# Editing a nanobody against a bacterial anti-sigma factor antagonist

The target is an anti-sigma factor antagonist from bacteria, and the sequence used here may be just one domain of it. The binder is a nanobody, and residues in both chains are numbered sequentially along the sequences shown.

Target sequence: MEIDFRTEGATLVAIVRGRMDTVNTPAFEKAVTGAIEPETTVLAFDLSGLNYICSAGLRVFLSTGKTLKSRGGQLLLAESGGPVRKVFQISGFFTLFKHFDTLDAALAQA

Starting binder sequence: QVQLQESGGGLVQPGGSLRLSCAASGTIDPDSRLGWYRQAPGKERELVASILPGGYKLYAESVEGRFTISRDNVKNTLYLQMNSLKPEDTAMYYCRDYETDSWGQGTQVTVSS

Predicted structure:
């Protein structure tokens, strides 16, 4: 799994590619948690390259979302597709997190 | 407490390159977050690049594609390779250890023709 992080002001962007499985989810959680600054209020995920997500991966999104909500911020999802989009839909993620067709649309609403 | 010392700054022409080093006086956790910040005169200190837990890298949008952050755990040294330098990159550059919230004293980078 590959992740590119970008930051500008209070916005953190994570571009995720590959598969999020039980083996790499702990490293993903540490990276995301470590990238969040005290001033970070928006975390936007570009999921266009994410092809698989396990249940542990879903829990990282939930816990990270709670952290951002507790400071008045948001976790945004962009460009999920295929099996990952279906998992998000079935798991109720789209009632918890706004989802956008493009990363640019997610960043415009922030 | 970890003591940090930056070096490698200097005067360079636009389009040039510099490599900054940040040597640590003590052992740094290989999985800890380390980062480079910069502060231009009259501006707030801003994050330039960081190495995150798991070895993932974070860049400010203004330097993406031009700067490369790396670390050498044997030497306890953090690096910033700066290519395609612009006058806007002129600043005092600082390294930071997030775990101890330690900062170096800084190294000056000046990009001018």
């Amino acid at each position: 799994m590959e992740i590119d992080f970008r930051t500008e002001g209070a916005t953190l962007v994570a571009i995720v590619r590959g598969r999020m499985d039980t083996v790499n989810t702990p490293a993903f959680e540490k990276a995301v948690t470590g990238a969040i600054e005290p001033e970070t209020t928006v975390l936007a995920f570009d999921l266009s390259g994410l092809n698989y997500i396990c249940s542990a991966g879903l829990r990282v999104f939930l816990s990270t979302g709670k952290t951002l909500k507790s400071r008045g911020g948001q976790l945004l999802l962009a460009e999920s597709g295929g099996p990952v989009r279906k998992v998000f839909q079935i798991s109720g993620f789209f009632t918890l997190f706004k989802h956008f067709d493009t990363l640019d649309a997610a960043l415009a609403q922030a | 407490q970890v003591q940090l010392q930056e070096s490698g700054g200097g005067l360079v022409q636009p389009g040039g390159s510099l490599r900054l080093s940040c040597a640590a006086s003590g052992t740094i956790d290989p999985d800890s977050r380390l980062g480079w910040y910069r502060q231009a005169p009259g501006k707030e200190r801003e994050l330039v690049a960081s190495i995150l837990p798991g070895g993932y890298k974070l860049y400010a949008e203004s330097v993406e594609g031009r700067f490369t952050i790396s670390r050498d755990n044997v030497k306890n040294t953090l690096y910033l390779q700066m290519n395609s330098l612009k006058p806007e990159d002129t600043a005092m550059y600082y390294c930071r250890d997030y775990e101890t919230d330690s900062w170096g004293q800084g190294t000056q980078v000046t990009v001018s023709s």

Every structure and every verdict on binding below was computed, and nothing was measured in a laboratory.

## Y to V at position 56, with Y to H at position 98

Both edits fell in the binder's loops. Y56, in CDR2, lay against the target's I3, F5, A27 and A31, a greasy patch where a strand meets a helix. Y98, in CDR3, only grazed the target's E37.

This design's affinity for the target was estimated to be far lower than that of the parent sequence, which stayed in place. The model no longer placed the binder with confidence, so no new contacts can be read. Valine is much smaller than tyrosine and has no ring, so it probably covered too little of the patch, though the histidine may also have contributed.

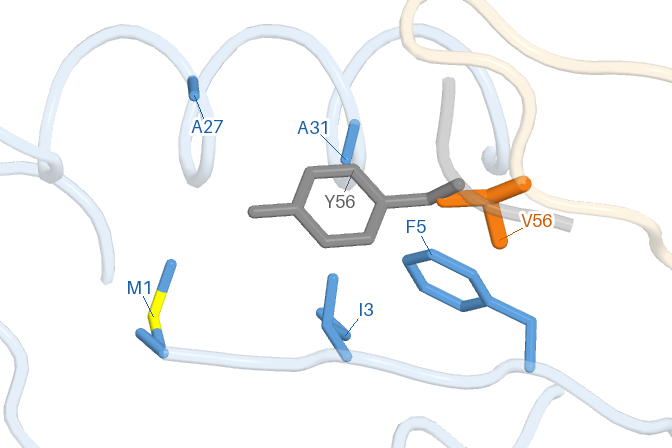
The edit Y to V at position 56, with the old side chain in gray, the new one in orange and target residues M1, I3, F5, A27 and A31 in blue. Here and below, any dashes link polar atoms that lie close in one sampled model; the text counts only contacts that most of the models share.

## Y to W at position 56, with Y to Q at 98 and T to S at 100

Here Y56 was exchanged for a larger aromatic residue. In CDR3, Y98 became glutamine, and T100, which had no steady contact with the target, became serine.

Incorporating these three edits was predicted to boost affinity, and all three were carried forward. In the model, W56 kept the tyrosine's contacts and added M1 and F28. Q98 just brushed G34, and S100 still touched nothing steadily. Elsewhere on the binder, L52 now reached A31 and L58 reached R6. The wider aromatic surface of tryptophan is a likely reason, but the edits were not tested separately.

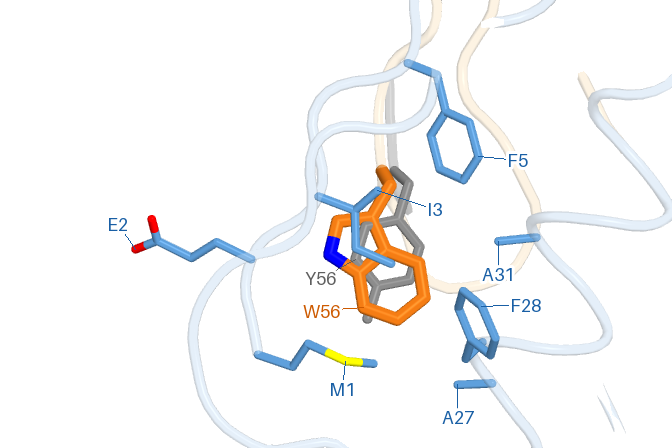
The edit Y to W at position 56, with target residues M1, E2, I3, F5, A27, F28 and A31.

## L to I at position 52

L52, in CDR2, rested on the target's F5, A31 and A35. Isoleucine has the same number of atoms and is just as greasy, but it branches closer to the backbone.

Evaluated on its own, this edit gave a binder predicted to bind far more weakly than the parent sequence, so leucine stayed. No confident placement came out of the model. Since size and greasiness hardly changed, the shape of the side chain is the likelier issue.

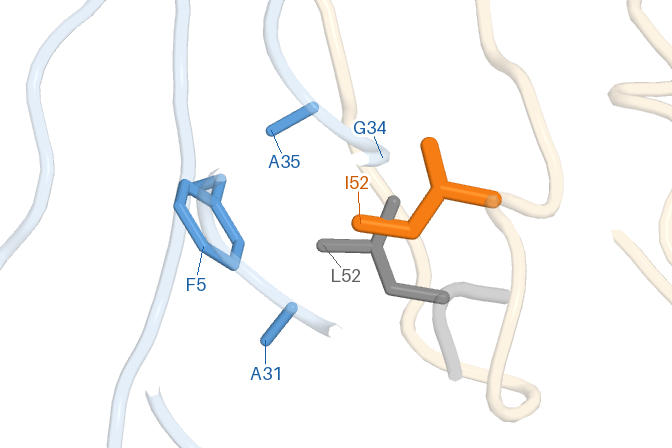
The edit L to I at position 52, with target residues F5, A31, G34 and A35.

## R to P at position 33, with Y to P at position 59

R33, in CDR1, formed a salt bridge with the target's E37, and its side chain hydrogen-bonded to the backbone of G34. Y59, in CDR2, paired backbone to backbone with F5 and T7 on a target strand.

The affinity of this double variant was estimated to be far below that of the parent sequence, which was kept. The binder's position was no longer predicted confidently. Proline's ring leaves its backbone poorly suited to hydrogen bonding, which probably hurt at position 59, but the two edits cannot be told apart.

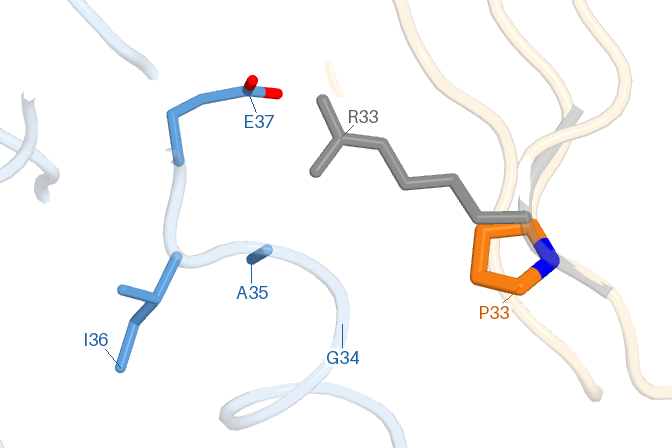
The edit R to P at position 33, laid onto the earlier design's pose, with target residues G34, A35, I36 and E37.

## L to I at position 58

L58, also in CDR2, sat against the target's F5, R6, T7 and A35. The edit again swapped leucine for its branched relative.

Incorporating isoleucine here was predicted to reduce affinity greatly, and L58 was retained. The model offered no reliable pose to inspect. As at position 52, greasiness was preserved and shape was not, so fit is the likelier problem.

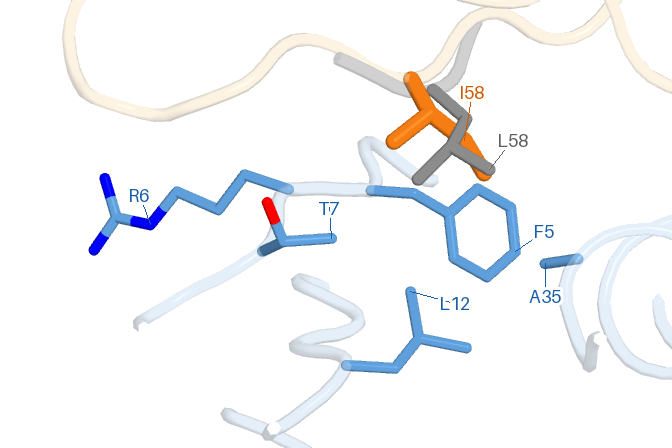
The edit L to I at position 58, with target residues F5, R6, T7, L12 and A35.

## R to L at position 33, with W to F at position 56

R33 still held E37 and the backbone of G34. W56 covered M1, I3, F5, A27, F28 and A31.

This binder was evaluated as much weaker than the parent sequence, again by prediction, and neither edit was kept. Its placement was uncertain, so the new contacts are unknown. Phenylalanine is aromatic but smaller than tryptophan and may have left part of the patch uncovered. The leucine could equally have done harm.

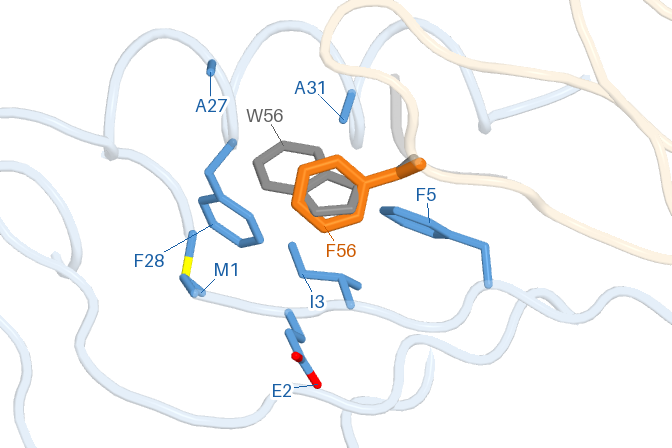
The edit W to F at position 56, laid onto the earlier design's pose, with target residues M1, E2, I3, F5, A27, F28 and A31.

## K to R at position 57

K57, in CDR2, met the target through its backbone, which hydrogen-bonded to the backbone of F5. The edit kept the positive charge and changed the side chain.

The arginine variant's affinity was estimated to be lower than that of the parent sequence, though the drop was not among the large ones. Lysine stayed. The modelled backbone bond to F5 was still there, so the contacts do not explain the loss.

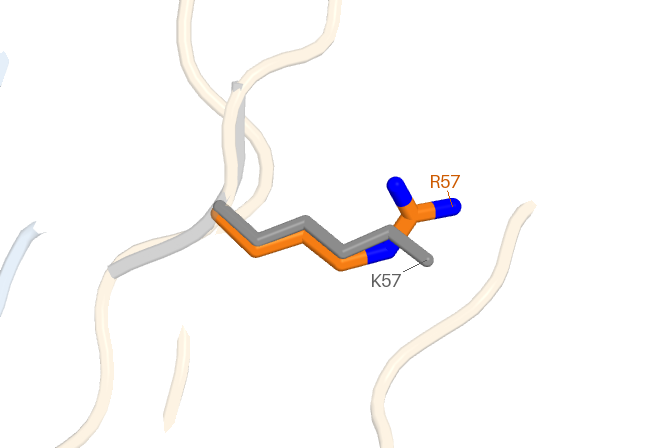
The edit K to R at position 57, where no target residue is close enough to be drawn.

## L to Y at position 58

This design returned to L58 and its contacts with F5, R6, T7 and A35, this time bringing in a large aromatic residue with a hydroxyl group.

Incorporating tyrosine was predicted to cut affinity sharply, and the parent sequence did not change. The model lost its confident pose. Tyrosine is bulkier than leucine and probably does not fit the same space.

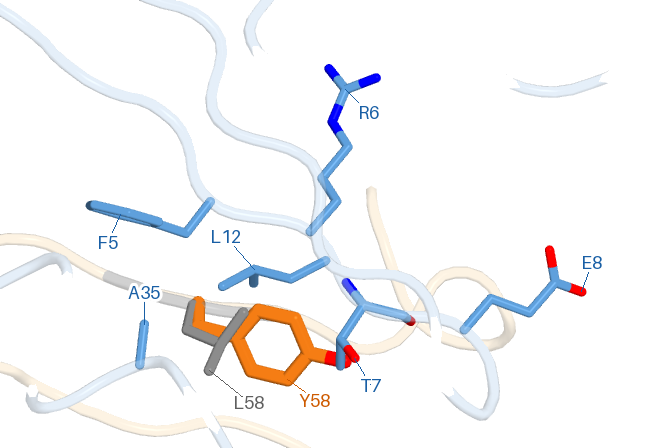
The edit L to Y at position 58, laid onto the earlier design's pose, with target residues F5, R6, T7, E8, L12 and A35.

## R to W at position 33, with L to W at 52 and Y to Q at 59

Three contact positions changed together: R33, with its links to E37 and G34; L52, resting on F5, A31 and A35; and Y59, paired through its backbone with F5 and T7.

Evaluated together, these edits gave a binder predicted to be far weaker than the parent sequence, and none was adopted. No trustworthy pose remained. Tryptophan is much larger than leucine, so crowding at position 52 is one plausible cause among three.

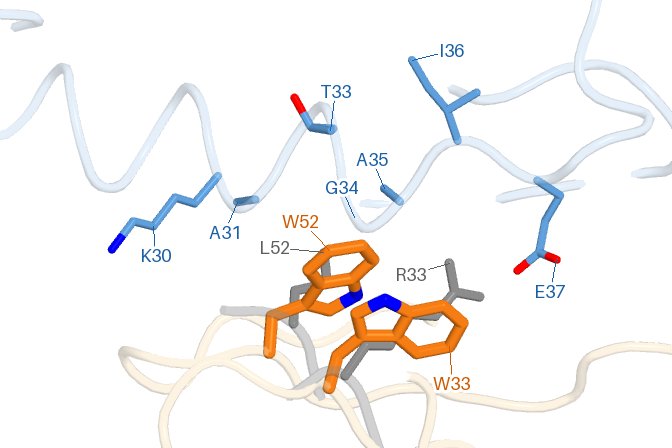
The edits R to W at position 33 and L to W at position 52, laid onto the earlier design's pose, with target residues K30, A31, T33, G34, A35, I36 and E37.

## L to F at position 58

Phenylalanine at position 58 offered an aromatic ring without tyrosine's hydroxyl, in place of the leucine that touched F5, R6, T7 and A35.

This variant's affinity was estimated to be far lower than that of the parent sequence, so leucine remained. The pose was again not confident. Without the hydroxyl, the ring's bulk is still a likely obstacle.

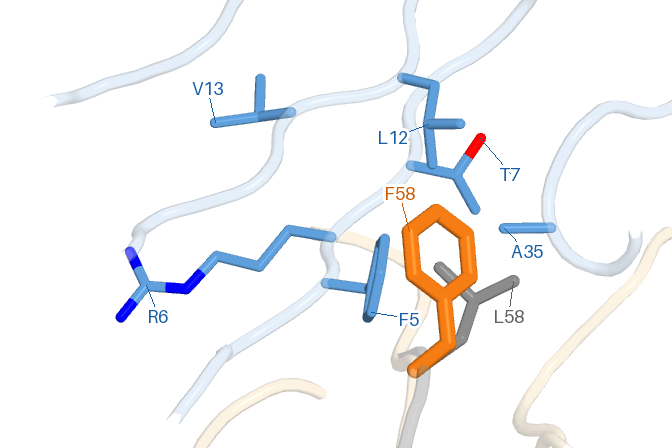
The edit L to F at position 58, laid onto the earlier design's pose, with target residues F5, R6, T7, L12, V13 and A35.

## R to A at position 33, with W to Y at position 56

The first edit removed the side chain that bridged to E37 and bonded to G34. The second put back the tyrosine of the starting binder in place of W56.

Incorporating the pair was predicted to reduce affinity by a large margin, and the parent sequence stood. This time the contacts could be read: A33 hardly met G34, while Y56 touched I3, F5, A27 and A31 but no longer M1 or F28. The smaller aromatic surface is a reasonable suspect, though the alanine changed at the same time.

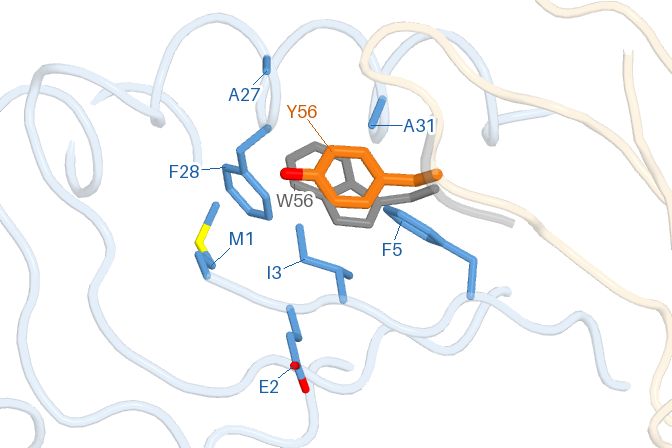
The edit W to Y at position 56, with target residues M1, E2, I3, F5, A27, F28 and A31.

## R to A at position 33, with Y to H at position 59

The same alanine was tried alongside a new partner. Y59's listed contacts were backbone hydrogen bonds with F5 and T7, which do not depend directly on its side chain.

Evaluated in the model, this binder was predicted to bind more strongly than the parent sequence, and both edits were carried forward. H59 kept the backbone pairing, while A33 hardly met G34. Nearby, the binder's Y37 gained a hydrogen bond to the target's E37 and D31 lay closer along K30, while E64 lost its packing against R6. The new contact from Y37 may have made up for the lost arginine, but the model does not show which edit helped.

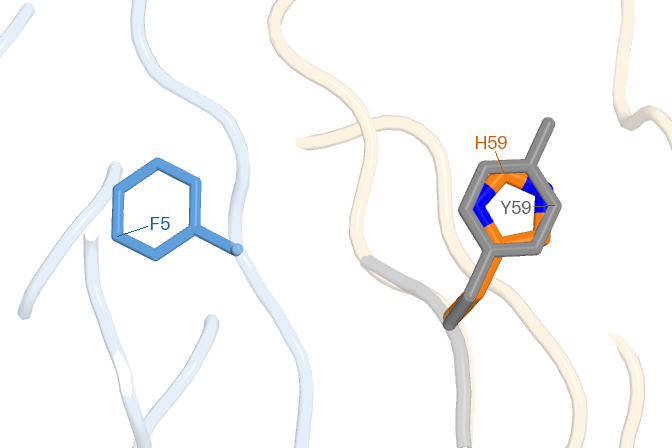
The edit Y to H at position 59, with target residue F5.

## L to F at position 58, in the updated parent

With A33 and H59 now in place, phenylalanine was tried again where L58 contacted F5, R6, T7 and A35.

The variant's affinity was estimated to be far lower than that of the parent sequence, and L58 was kept. No confident pose was found. The changed surroundings evidently did not make phenylalanine acceptable to the model, which fits the idea that the ring is too bulky.

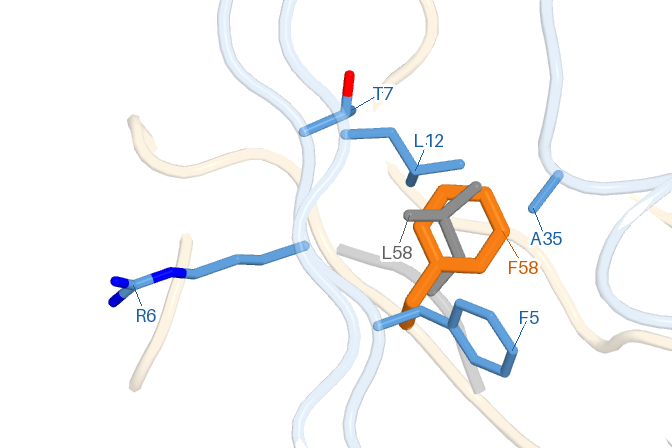
The edit L to F at position 58 in the updated parent, laid onto the earlier design's pose, with target residues F5, R6, T7, L12 and A35.

## P to A at position 53

P53, in CDR2, lay against K30 and A31 on the target's helix. Alanine is smaller and lacks proline's rigid ring.

Incorporating alanine was predicted to boost affinity, and as the only edit in this design it earns the credit. A53 joined the parent sequence. It touched the same two residues, so the contacts alone do not explain the gain. A more flexible backbone may have helped the loop settle.

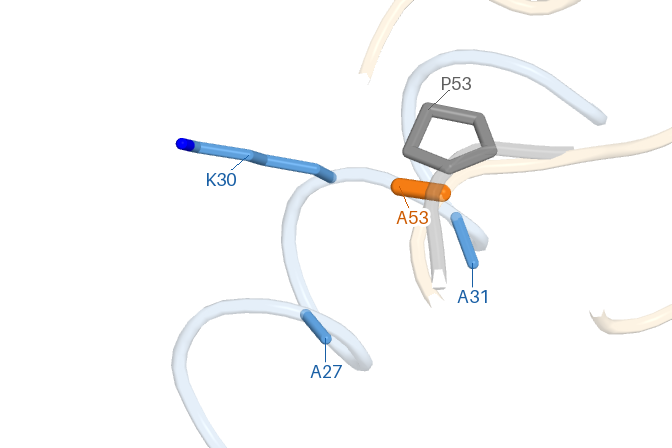
The edit P to A at position 53, with target residues A27, K30 and A31.

## L to T at position 52, with K to R at 57 and L to T at 58

Two greasy contacts were replaced at once: L52 on F5, A31 and A35, and L58 on F5, R6, T7 and A35. K57, bonded to F5 through its backbone, became arginine.

This binder was evaluated as far weaker than the parent sequence by prediction, and the edits were dropped. The model could not place it confidently. Threonine is smaller and more polar than leucine, so it probably suits these greasy contacts poorly, though the three effects are mixed.

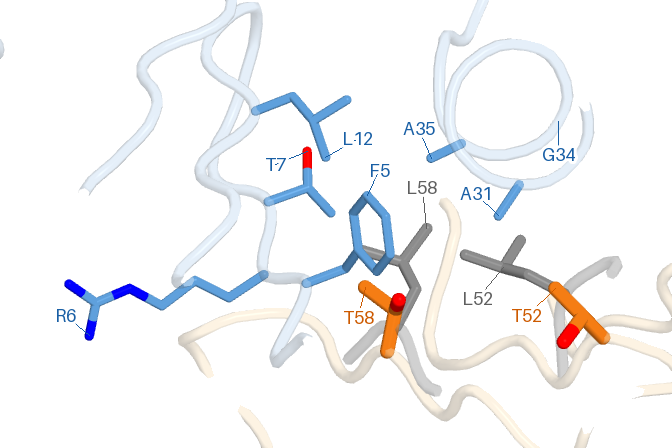
The edits L to T at positions 52 and 58, laid onto the earlier design's pose, with target residues F5, R6, T7, L12, A31, G34 and A35.

## A to R at position 33, with L to V at 58 and Q to L at 98

The first edit restored the original arginine where A33 made little contact. L58 gave way to a smaller greasy residue. Q98, whose side chain now hydrogen-bonded to the backbone of G34, became leucine.

The affinity of this variant was estimated to be far below that of the parent sequence, which was unchanged. Its pose was not reliable. Leucine cannot make the hydrogen bond that glutamine made, which may have contributed, but no single edit can be blamed.

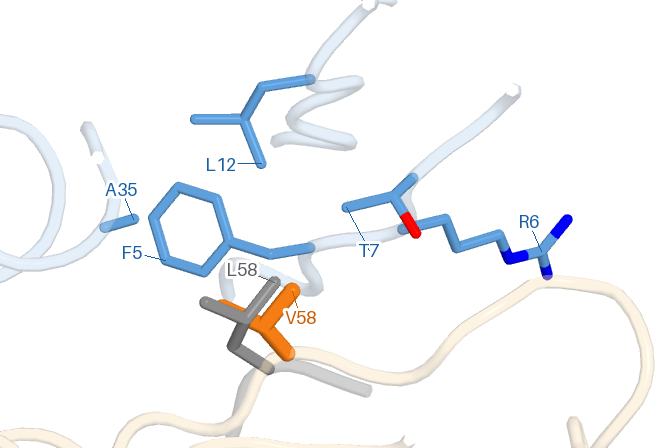
The edit L to V at position 58, with target residues F5, R6, T7, L12 and A35.

## G to Y at position 54, with W to H at 56 and H to E at 59

All three positions are in CDR2. G54 just met A27. W56 spanned M1, I3, F5, A27, F28 and A31, with a side-chain hydrogen bond to the backbone of M1. H59 paired through its backbone with F5 and T7.

Incorporating these edits was predicted to reduce affinity greatly, and none was kept. The model gave no confident pose. Histidine is smaller and more polar than tryptophan, so it likely covers the greasy patch less well, but the other two edits may share the blame.

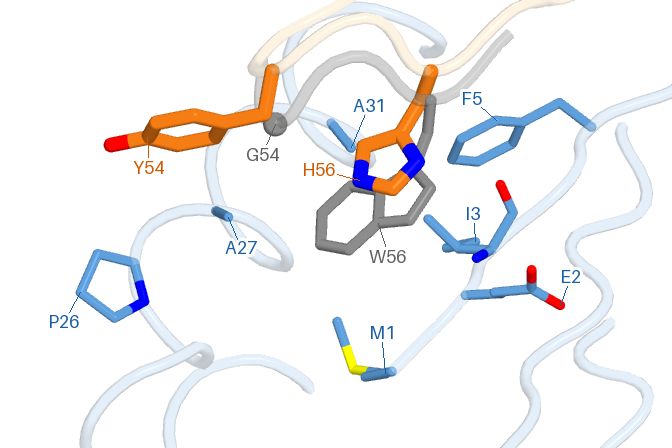
The edits W to H at position 56 and G to Y at position 54, with target residues M1, E2, I3, F5, P26, A27 and A31.

## The best design

The best design was therefore the parent sequence as it stood after P to A at position 53. It carries A33, A53, W56, H59, Q98 and S100, and is predicted to bind far more strongly than the starting binder.

Final binder sequence: QVQLQESGGGLVQPGGSLRLSCAASGTIDPDSALGWYRQAPGKERELVASILAGGWKLHAESVEGRFTISRDNVKNTLYLQMNSLKPEDTAMYYCRDQESDSWGQGTQVTVSS

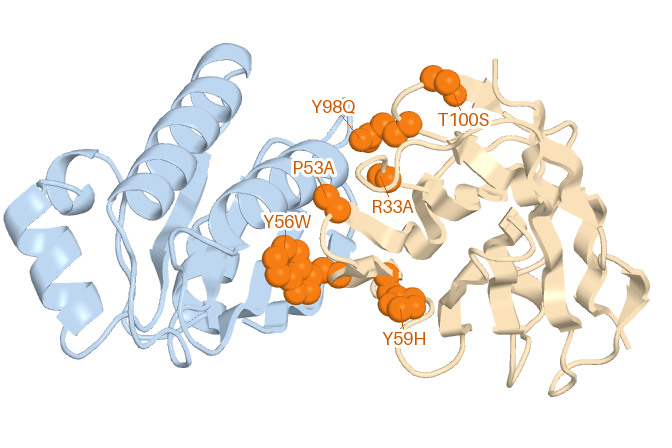
The whole final complex, with the target in pale blue, the binder in pale orange and the side chains that differ from the start as orange spheres.

## What this target wants from a binder

The predictions favor a greasy center in CDR2. Position 56 should carry a broad aromatic residue to cover M1, I3, F5, A27, F28 and A31. Tryptophan was in every improved design, while valine, phenylalanine, tyrosine and histidine all appeared in weaker ones, always alongside other edits.

Positions 52 and 58 call for leucine. Isoleucine alone was predicted to be very costly at both, as were tyrosine and phenylalanine at 58. The other replacements also failed, but in combinations. Shape seems to matter here as much as greasiness. At 53, the small alanine is favored over proline.

Along the target's strand, the binder's positions 57, 59 and 61 pair through their backbones with F5 and T7. Proline at 59 is best avoided, though it was tested only with a second proline. Histidine is compatible with the pairing, and lysine is preferred to arginine at 57 for reasons the contacts do not show.

At the edges, an acidic residue at 31 suits the positively charged K30, and glutamine at 98 can hydrogen-bond to the backbone of G34. Arginine at 33 looks dispensable, since the design that replaced it with alanine and also brought in H59 was predicted to improve, with Y37 engaging E37 instead. Which of those two edits mattered remains open.